Side-chain changes in a nanobody against a Bradyrhizobium DUF2158 protein

The starting design was a 119-residue nanobody modelled against the strands and neighbouring loops of a DUF2158 domain-containing protein from Bradyrhizobium. All structures and binding outcomes here were predicted by computer, not measured experimentally.

Target sequence: MELKAGDIVMLKSGGQPLTVANVKGDDVICLWMGVEGDLFRETLPLAVLERLEEVDEDDDDEDDEDEE

Starting design: QLQLVESGGGLVQPGGSLRLSCEASGFKSPPEPMLWYRQAPGKQRELVAFIMSNGYPEYADSVKGRFTISRDNAKNTVYLQMNSLRPEDTAIYYCVTIEVSGGYLRSYWGKGTPVTVSS

Modelled complex:
Amino acid sequence: MELKAGDIVMLKSGGQPLTVANVKGDDVICLWMGVEGDLFRETLPLAVLERLEEVDEDDDDEDDEDEE
Amino acid sequence: QLQLVESGGGLVQPGGSLRLSCEASGFKSPPEPMLWYRQAPGKQRELVAFIMSNGYPEYADSVKGRFTISRDNAKNTVYLQMNSLRPEDTAIYYCVTIEVSGGYLRSYWGKGTPVTVSS
């Protein structure tokens, strides 16, 4: 898994999404917003992170031109 | 409907300045993060800068000190002030945001605004 600044990841243990600010080897600097609107910035090991998969459903190909 | 609309691109001489805007509409809350990417002809997209909902910015090394990202949450608008422009900044600039739901992400991209830096 190769991460870049701007990528969205999660801890493998779960929790809220994190935004990658920078990657230095196996050290990943992550950002997230707390419940009260405060910013958290922490360096996390690459091994504890996973990239979220993008939605690849094609909802605009459904036959719903008429509202039913 | 969720929509990102960029504006402010154009032709400028080296050393000049441009200010890009990105207006986000249809989002339930301020988008987070809001990002600027760029893509030059024949090259891969690259991150330029992003900004968190509280205004915290990050920049690619190639633009630090020259570009400034900011946001106005009341208008759901993000700006990219580009100073000291160089020919290598020539690209289509895209506004981007990401929503996470159910363990998946969905990317929203604007159409892009072209920037040409040439004498």

Numbering runs sequentially along each chain, without an antibody scheme. The binder's CDR2 residues Phe50, Met52 and Tyr56 covered a largely hydrophobic target face that included Ala21, Leu31, Met33 and Leu39. CDR3 ran beside the start of the target's acidic tail, where binder Leu105 made backbone hydrogen bonds with target Glu53 and Val55.

The first candidate was E32R/Y56F. Binder Glu32 had rested on target Met33, while binder Tyr56 touched target Leu31 and Leu39 and hydrogen-bonded to Arg41. The pair was predicted to bind far worse. No reliable pose emerged, so the charge reversal and the missing hydroxyl both remained suspects.

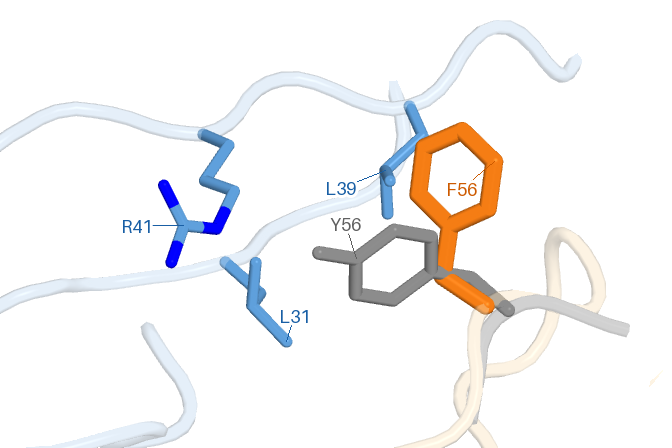
Y56F is overlaid on the earlier pose near target Leu31, Leu39 and Arg41, with the old side chain gray, the new one orange and target residues blue. Here and below, any dashes link polar atoms that lie close in one sampled model; the text counts only contacts that most of the models share.

M52E/L105R replaced binder Met52, which lay against target Leu31, Trp32, Met33 and Leu39, and binder Leu105, which leaned on target Leu52 and Glu54. The modelled interaction got much weaker. The binder could not be placed with confidence, plausibly because charges had replaced two hydrophobic contact residues.

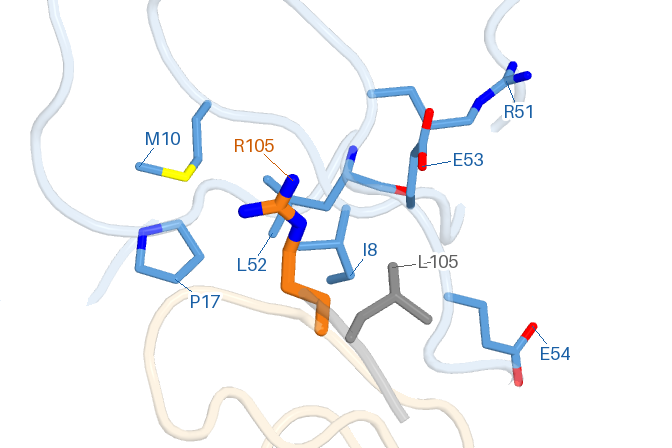
L105R is overlaid on the earlier pose near target Ile8, Leu52 and Glu54.

Y56D/Y104W altered two binder tyrosines, one beside target Leu31, Leu39 and Arg41, the other against target Glu53 and Val55. It scored far below the start. With no dependable pose the cause was unclear, though aspartate is a poor partner for leucines.

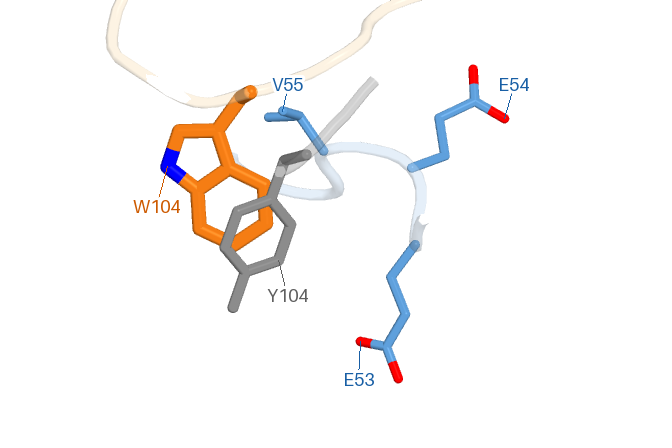
Y104W is overlaid on the earlier pose beside target Glu53, Glu54 and Val55.

Y104R/S107Y changed the same binder Tyr104 along with Ser107, which had hydrogen-bonded to target Glu54. This candidate came out far ahead in the prediction and became the best design so far. Binder Arg104 touched target Val55 and hydrogen-bonded to the backbone of target Glu54, while binder Tyr107 lay against that glutamate. A positive charge probably suited the acidic tail, but neither change was tested alone.

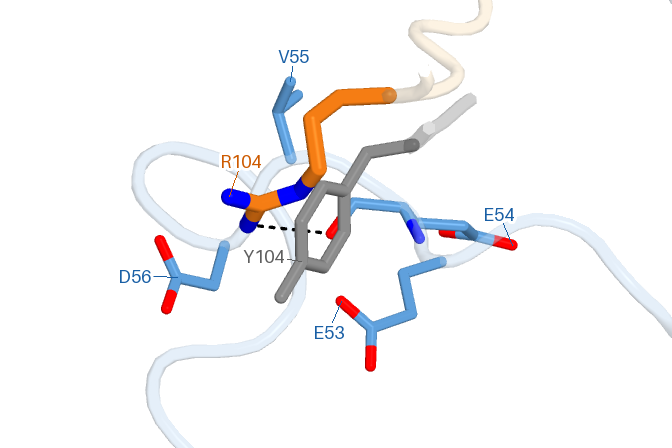
Y104R is shown with target Glu53, Glu54, Val55 and Asp56.

N54Y/R104H replaced binder Asn54, which touched target Met33, and the new arginine beside target Glu54 and Val55. It was predicted to be strongly deleterious. Its pose was uncertain, and either crowding from tyrosine or the loss of charge with mostly neutral histidine could have been responsible.

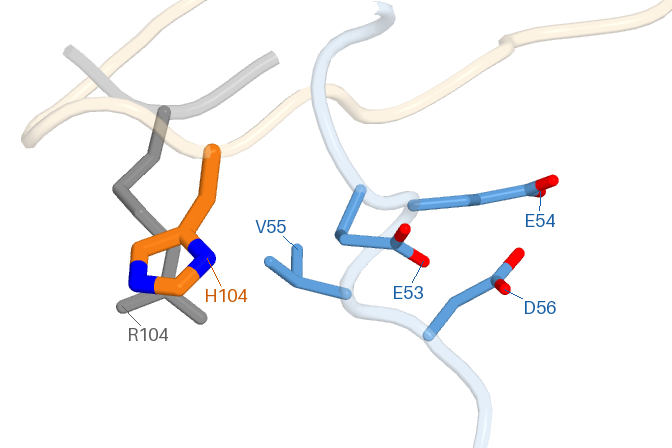
R104H is shown with target Glu53, Glu54, Val55 and Asp56.

M52L/N54V changed two binder residues that shared target Met33, the methionine also reaching Leu31, Trp32 and Leu39. It fell far behind the best design so far in the prediction. Both new residues still touched Met33, but binder Leu52 missed target Trp32 and Leu39, suggesting that a shorter, branched chain could not span the patch.

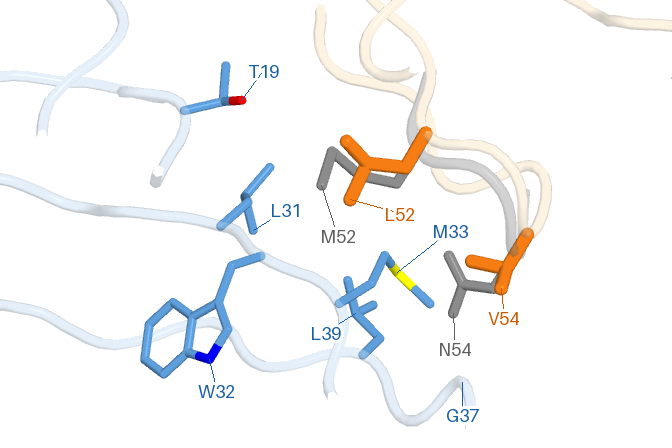
M52L/N54V is shown with target Leu31, Trp32, Met33 and Leu39.

G103R added a side chain where the binder's glycine had only grazed target Leu52 and Glu53. It was predicted to bind better and was carried forward. Binder Arg103 lay against target Met10 and made a backbone hydrogen bond with Glu53, although binder Leu105 lost touch with target Glu54. The added contacts and a positive charge near the acidic tail may both have helped.

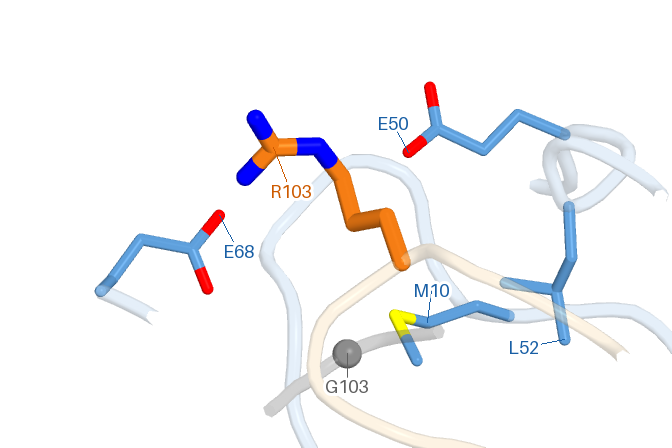
G103R is shown with target Met10, Glu50 and Leu52.

P33L replaced a CDR1 proline that rested on target Ile8 and Thr19. The change was predicted to be neutral and was not kept. The leucine held only Thr19, and binder Leu35 lost target Gly6, so those lost contacts apparently mattered little or were compensated.

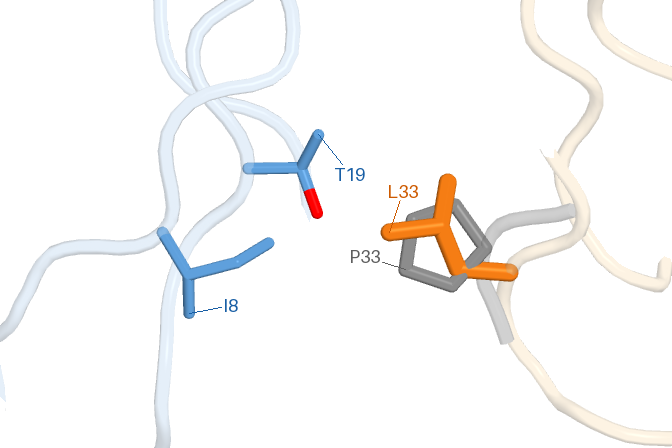
P33L is shown with target Ile8 and Thr19.

Y56L/Y107I exchanged two binder rings for aliphatic chains, one at target Leu31, Leu39 and Arg41, the other at target Glu54. The modelled interaction became far weaker. No trustworthy pose remained to explain why, though hydrophobicity alone seemed insufficient at one or both sites.

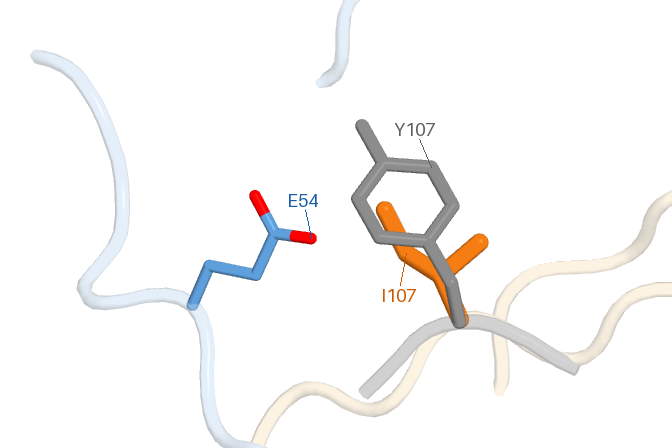
Y107I is overlaid on the earlier pose beside target Glu54.

M52F/S101R changed the binder's methionine on the patch around target Leu31, plus binder Ser101, which had no consistent partner. It scored far below the best design so far. Binder Phe52 kept the methionine's partners, and Arg101 merely brushed target Glu68. Binder Pro33 and Leu35 lost their contacts, perhaps because the ring shifted how the nanobody sat.

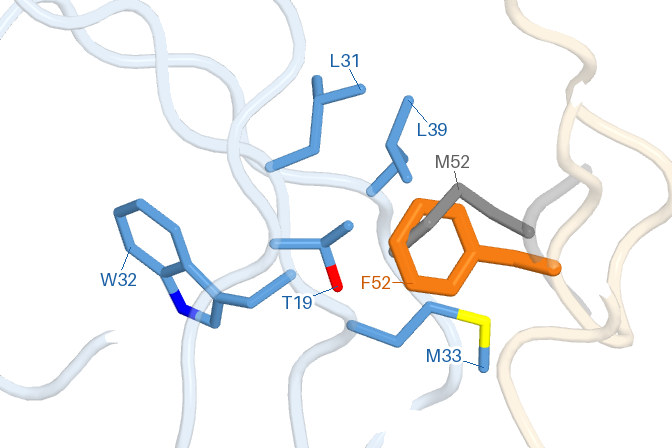
M52F is shown with target Leu31, Trp32, Met33 and Leu39.

M52F was then made alone, on that same patch. It was predicted to bind worse, though less severely, implying that S101R had added to the previous loss. Binder Pro33 and Leu35 again came away from the target, despite a new hydrogen bond from binder Tyr37 to the backbone of target Gly6. The rigid ring probably fitted at the expense of neighbouring contacts.

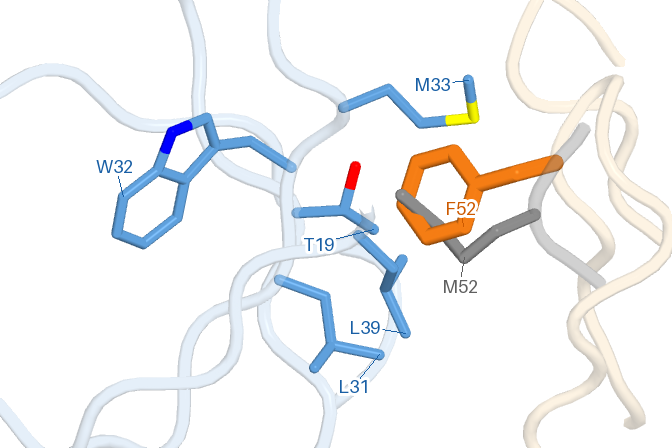
M52F is shown with target Thr19, Leu31, Trp32, Met33 and Leu39.

P33L/E58V revisited the binder's proline at target Ile8 and Thr19 and replaced binder Glu58, which touched target Ala21 and formed a salt bridge with Arg41. The pair came out ahead in the prediction, and both changes were kept. Binder Leu33 touched target Thr19, and binder Val58 retained Ala21 without the salt bridge. Since P33L alone had been neutral, E58V probably supplied the gain, at least in this pairing, by setting a nonpolar group against alanine. Elsewhere, binder Arg103 lost its backbone bond to target Glu53.

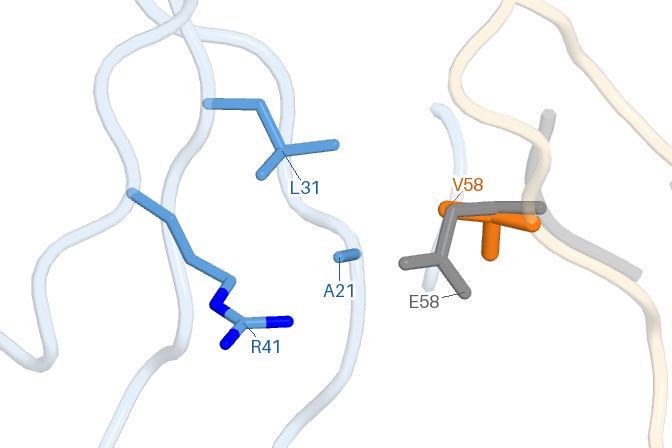
E58V is shown with target Ala21, Leu31 and Arg41.

Y56D/R103Y came next. By now binder Tyr56 touched target Leu31 and Leu39 without bonding to Arg41, and binder Arg103 formed a salt bridge with target Glu50. The candidate was predicted to bind far worse. Its placement was unreliable, plausibly because it gave up both a packing ring and a complementary charge.

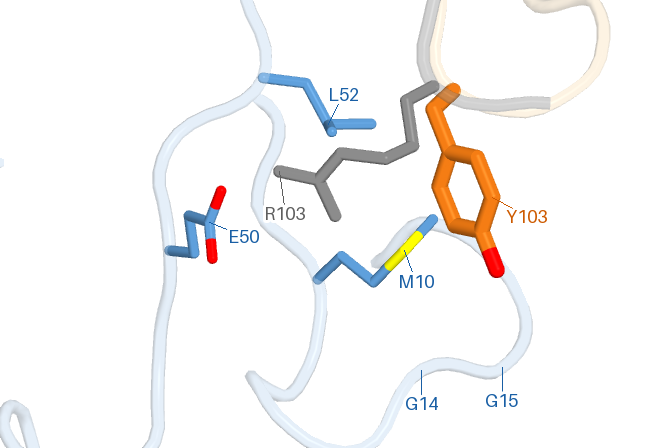
R103Y is shown with target Met10, Glu50 and Leu52.

V100I/Y107R altered binder Val100, against target Pro17 and Leu52, and binder Tyr107, against target Glu54. The modelled interaction got weaker. Yet the isoleucine kept both partners, and the arginine added a salt bridge with Glu54 and a hydrogen bond to the backbone of target Gly6. The contacts did not explain this result.

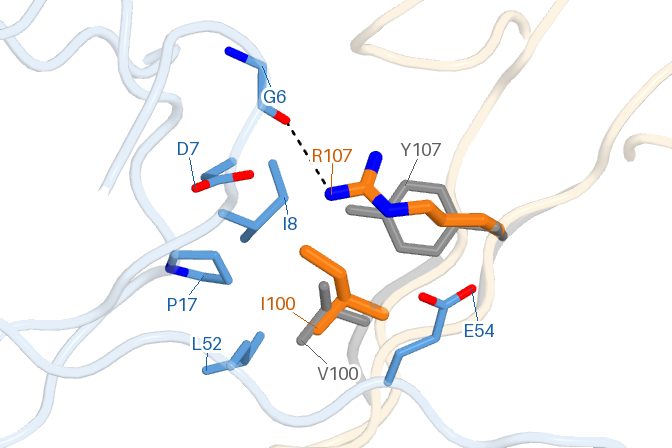
V100I/Y107R is shown with target Gly6, Pro17, Leu52 and Glu54.

Y56F/R104Y removed the hydroxyl from the binder ring on target Leu31 and Leu39, and restored tyrosine where binder Arg104 touched target Val55. It scored below the best design so far. Both new residues kept those partners, pointing to the lost charge, the lost hydroxyl or both.

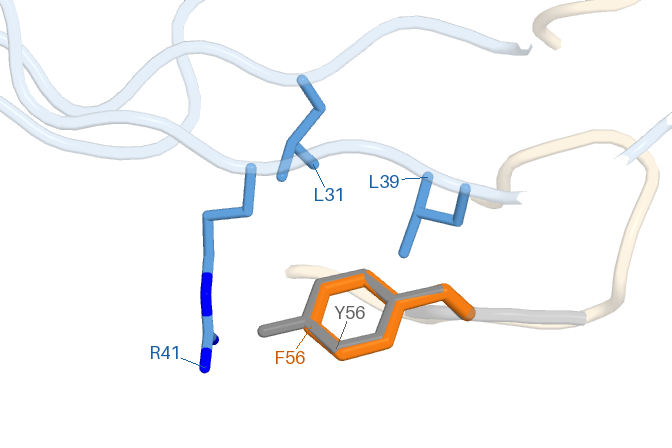
Y56F is shown with target Leu31, Leu39 and Arg41.

R103G removed the binder side chain paired with target Glu50. The reversion was predicted to be deleterious. Glycine made only glancing contact with target Leu52, supporting the idea that arginine's reach and charge were useful here.

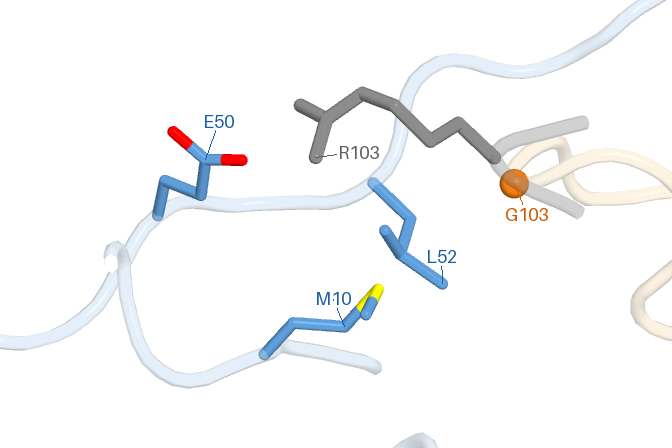
R103G is shown with target Met10, Glu50 and Leu52.

M52W put tryptophan where the binder's methionine spanned target Leu31, Trp32, Met33 and Leu39. It came out far behind in the prediction. The ring gained target Thr19 but lost Trp32, while binder Leu33 lost Thr19 and binder Phe50 lost target Val20 and Ala21. Its bulk probably displaced its neighbours.

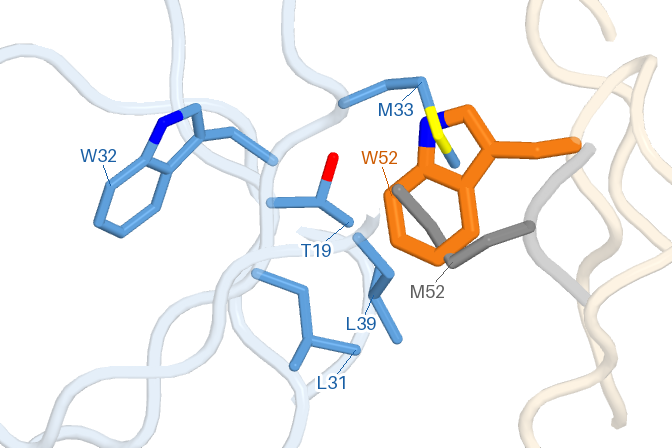
M52W is shown with target Thr19, Leu31, Trp32, Met33 and Leu39.

The best design overall carried P33L/E58V/G103R/Y104R/S107Y. It was predicted to bind far better than the start, with a confidently modelled interface.

Final design: QLQLVESGGGLVQPGGSLRLSCEASGFKSPPELMLWYRQAPGKQRELVAFIMSNGYPVYADSVKGRFTISRDNAKNTVYLQMNSLRPEDTAIYYCVTIEVSGRRLRYYWGKGTPVTVSS

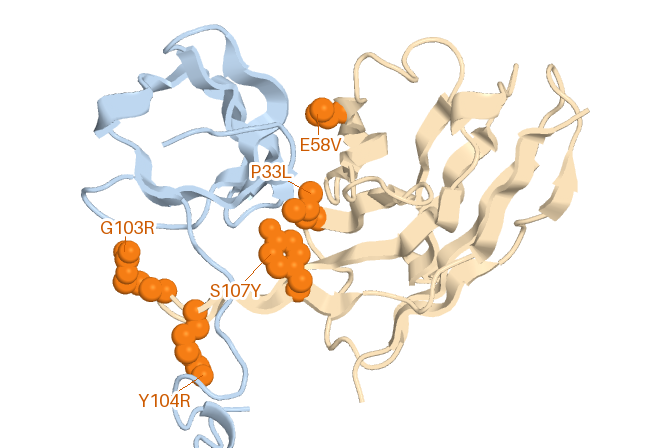
The final complex is shown with the target pale blue, the binder pale orange and side chains that differ from the start as orange spheres.

On the target's strands, the predictions favored closely fitted hydrophobic packing from binder Phe50, Met52, Tyr56 and Val58. Flexible methionine suited position 52 better than either aromatic ring tried. Every candidate that replaced Tyr56 fell behind, although each carried a second change.

Near the acidic tail, the predictions favored a positively charged CDR3, with Arg103 facing target Glu50 and the Arg104/Tyr107 pair at target Val55 and Glu54. Binder Val100 and Leu105 provided nonpolar cover for target Leu52. The predictions argued against extra bulk at position 52 and, less directly, against shortening that side chain or putting charges at 52, 56 or 105. Positive charge appeared to need specific placement, since candidates with arginine at binder position 32, 101, 105 or 107, each alongside another change, were all predicted to bind worse.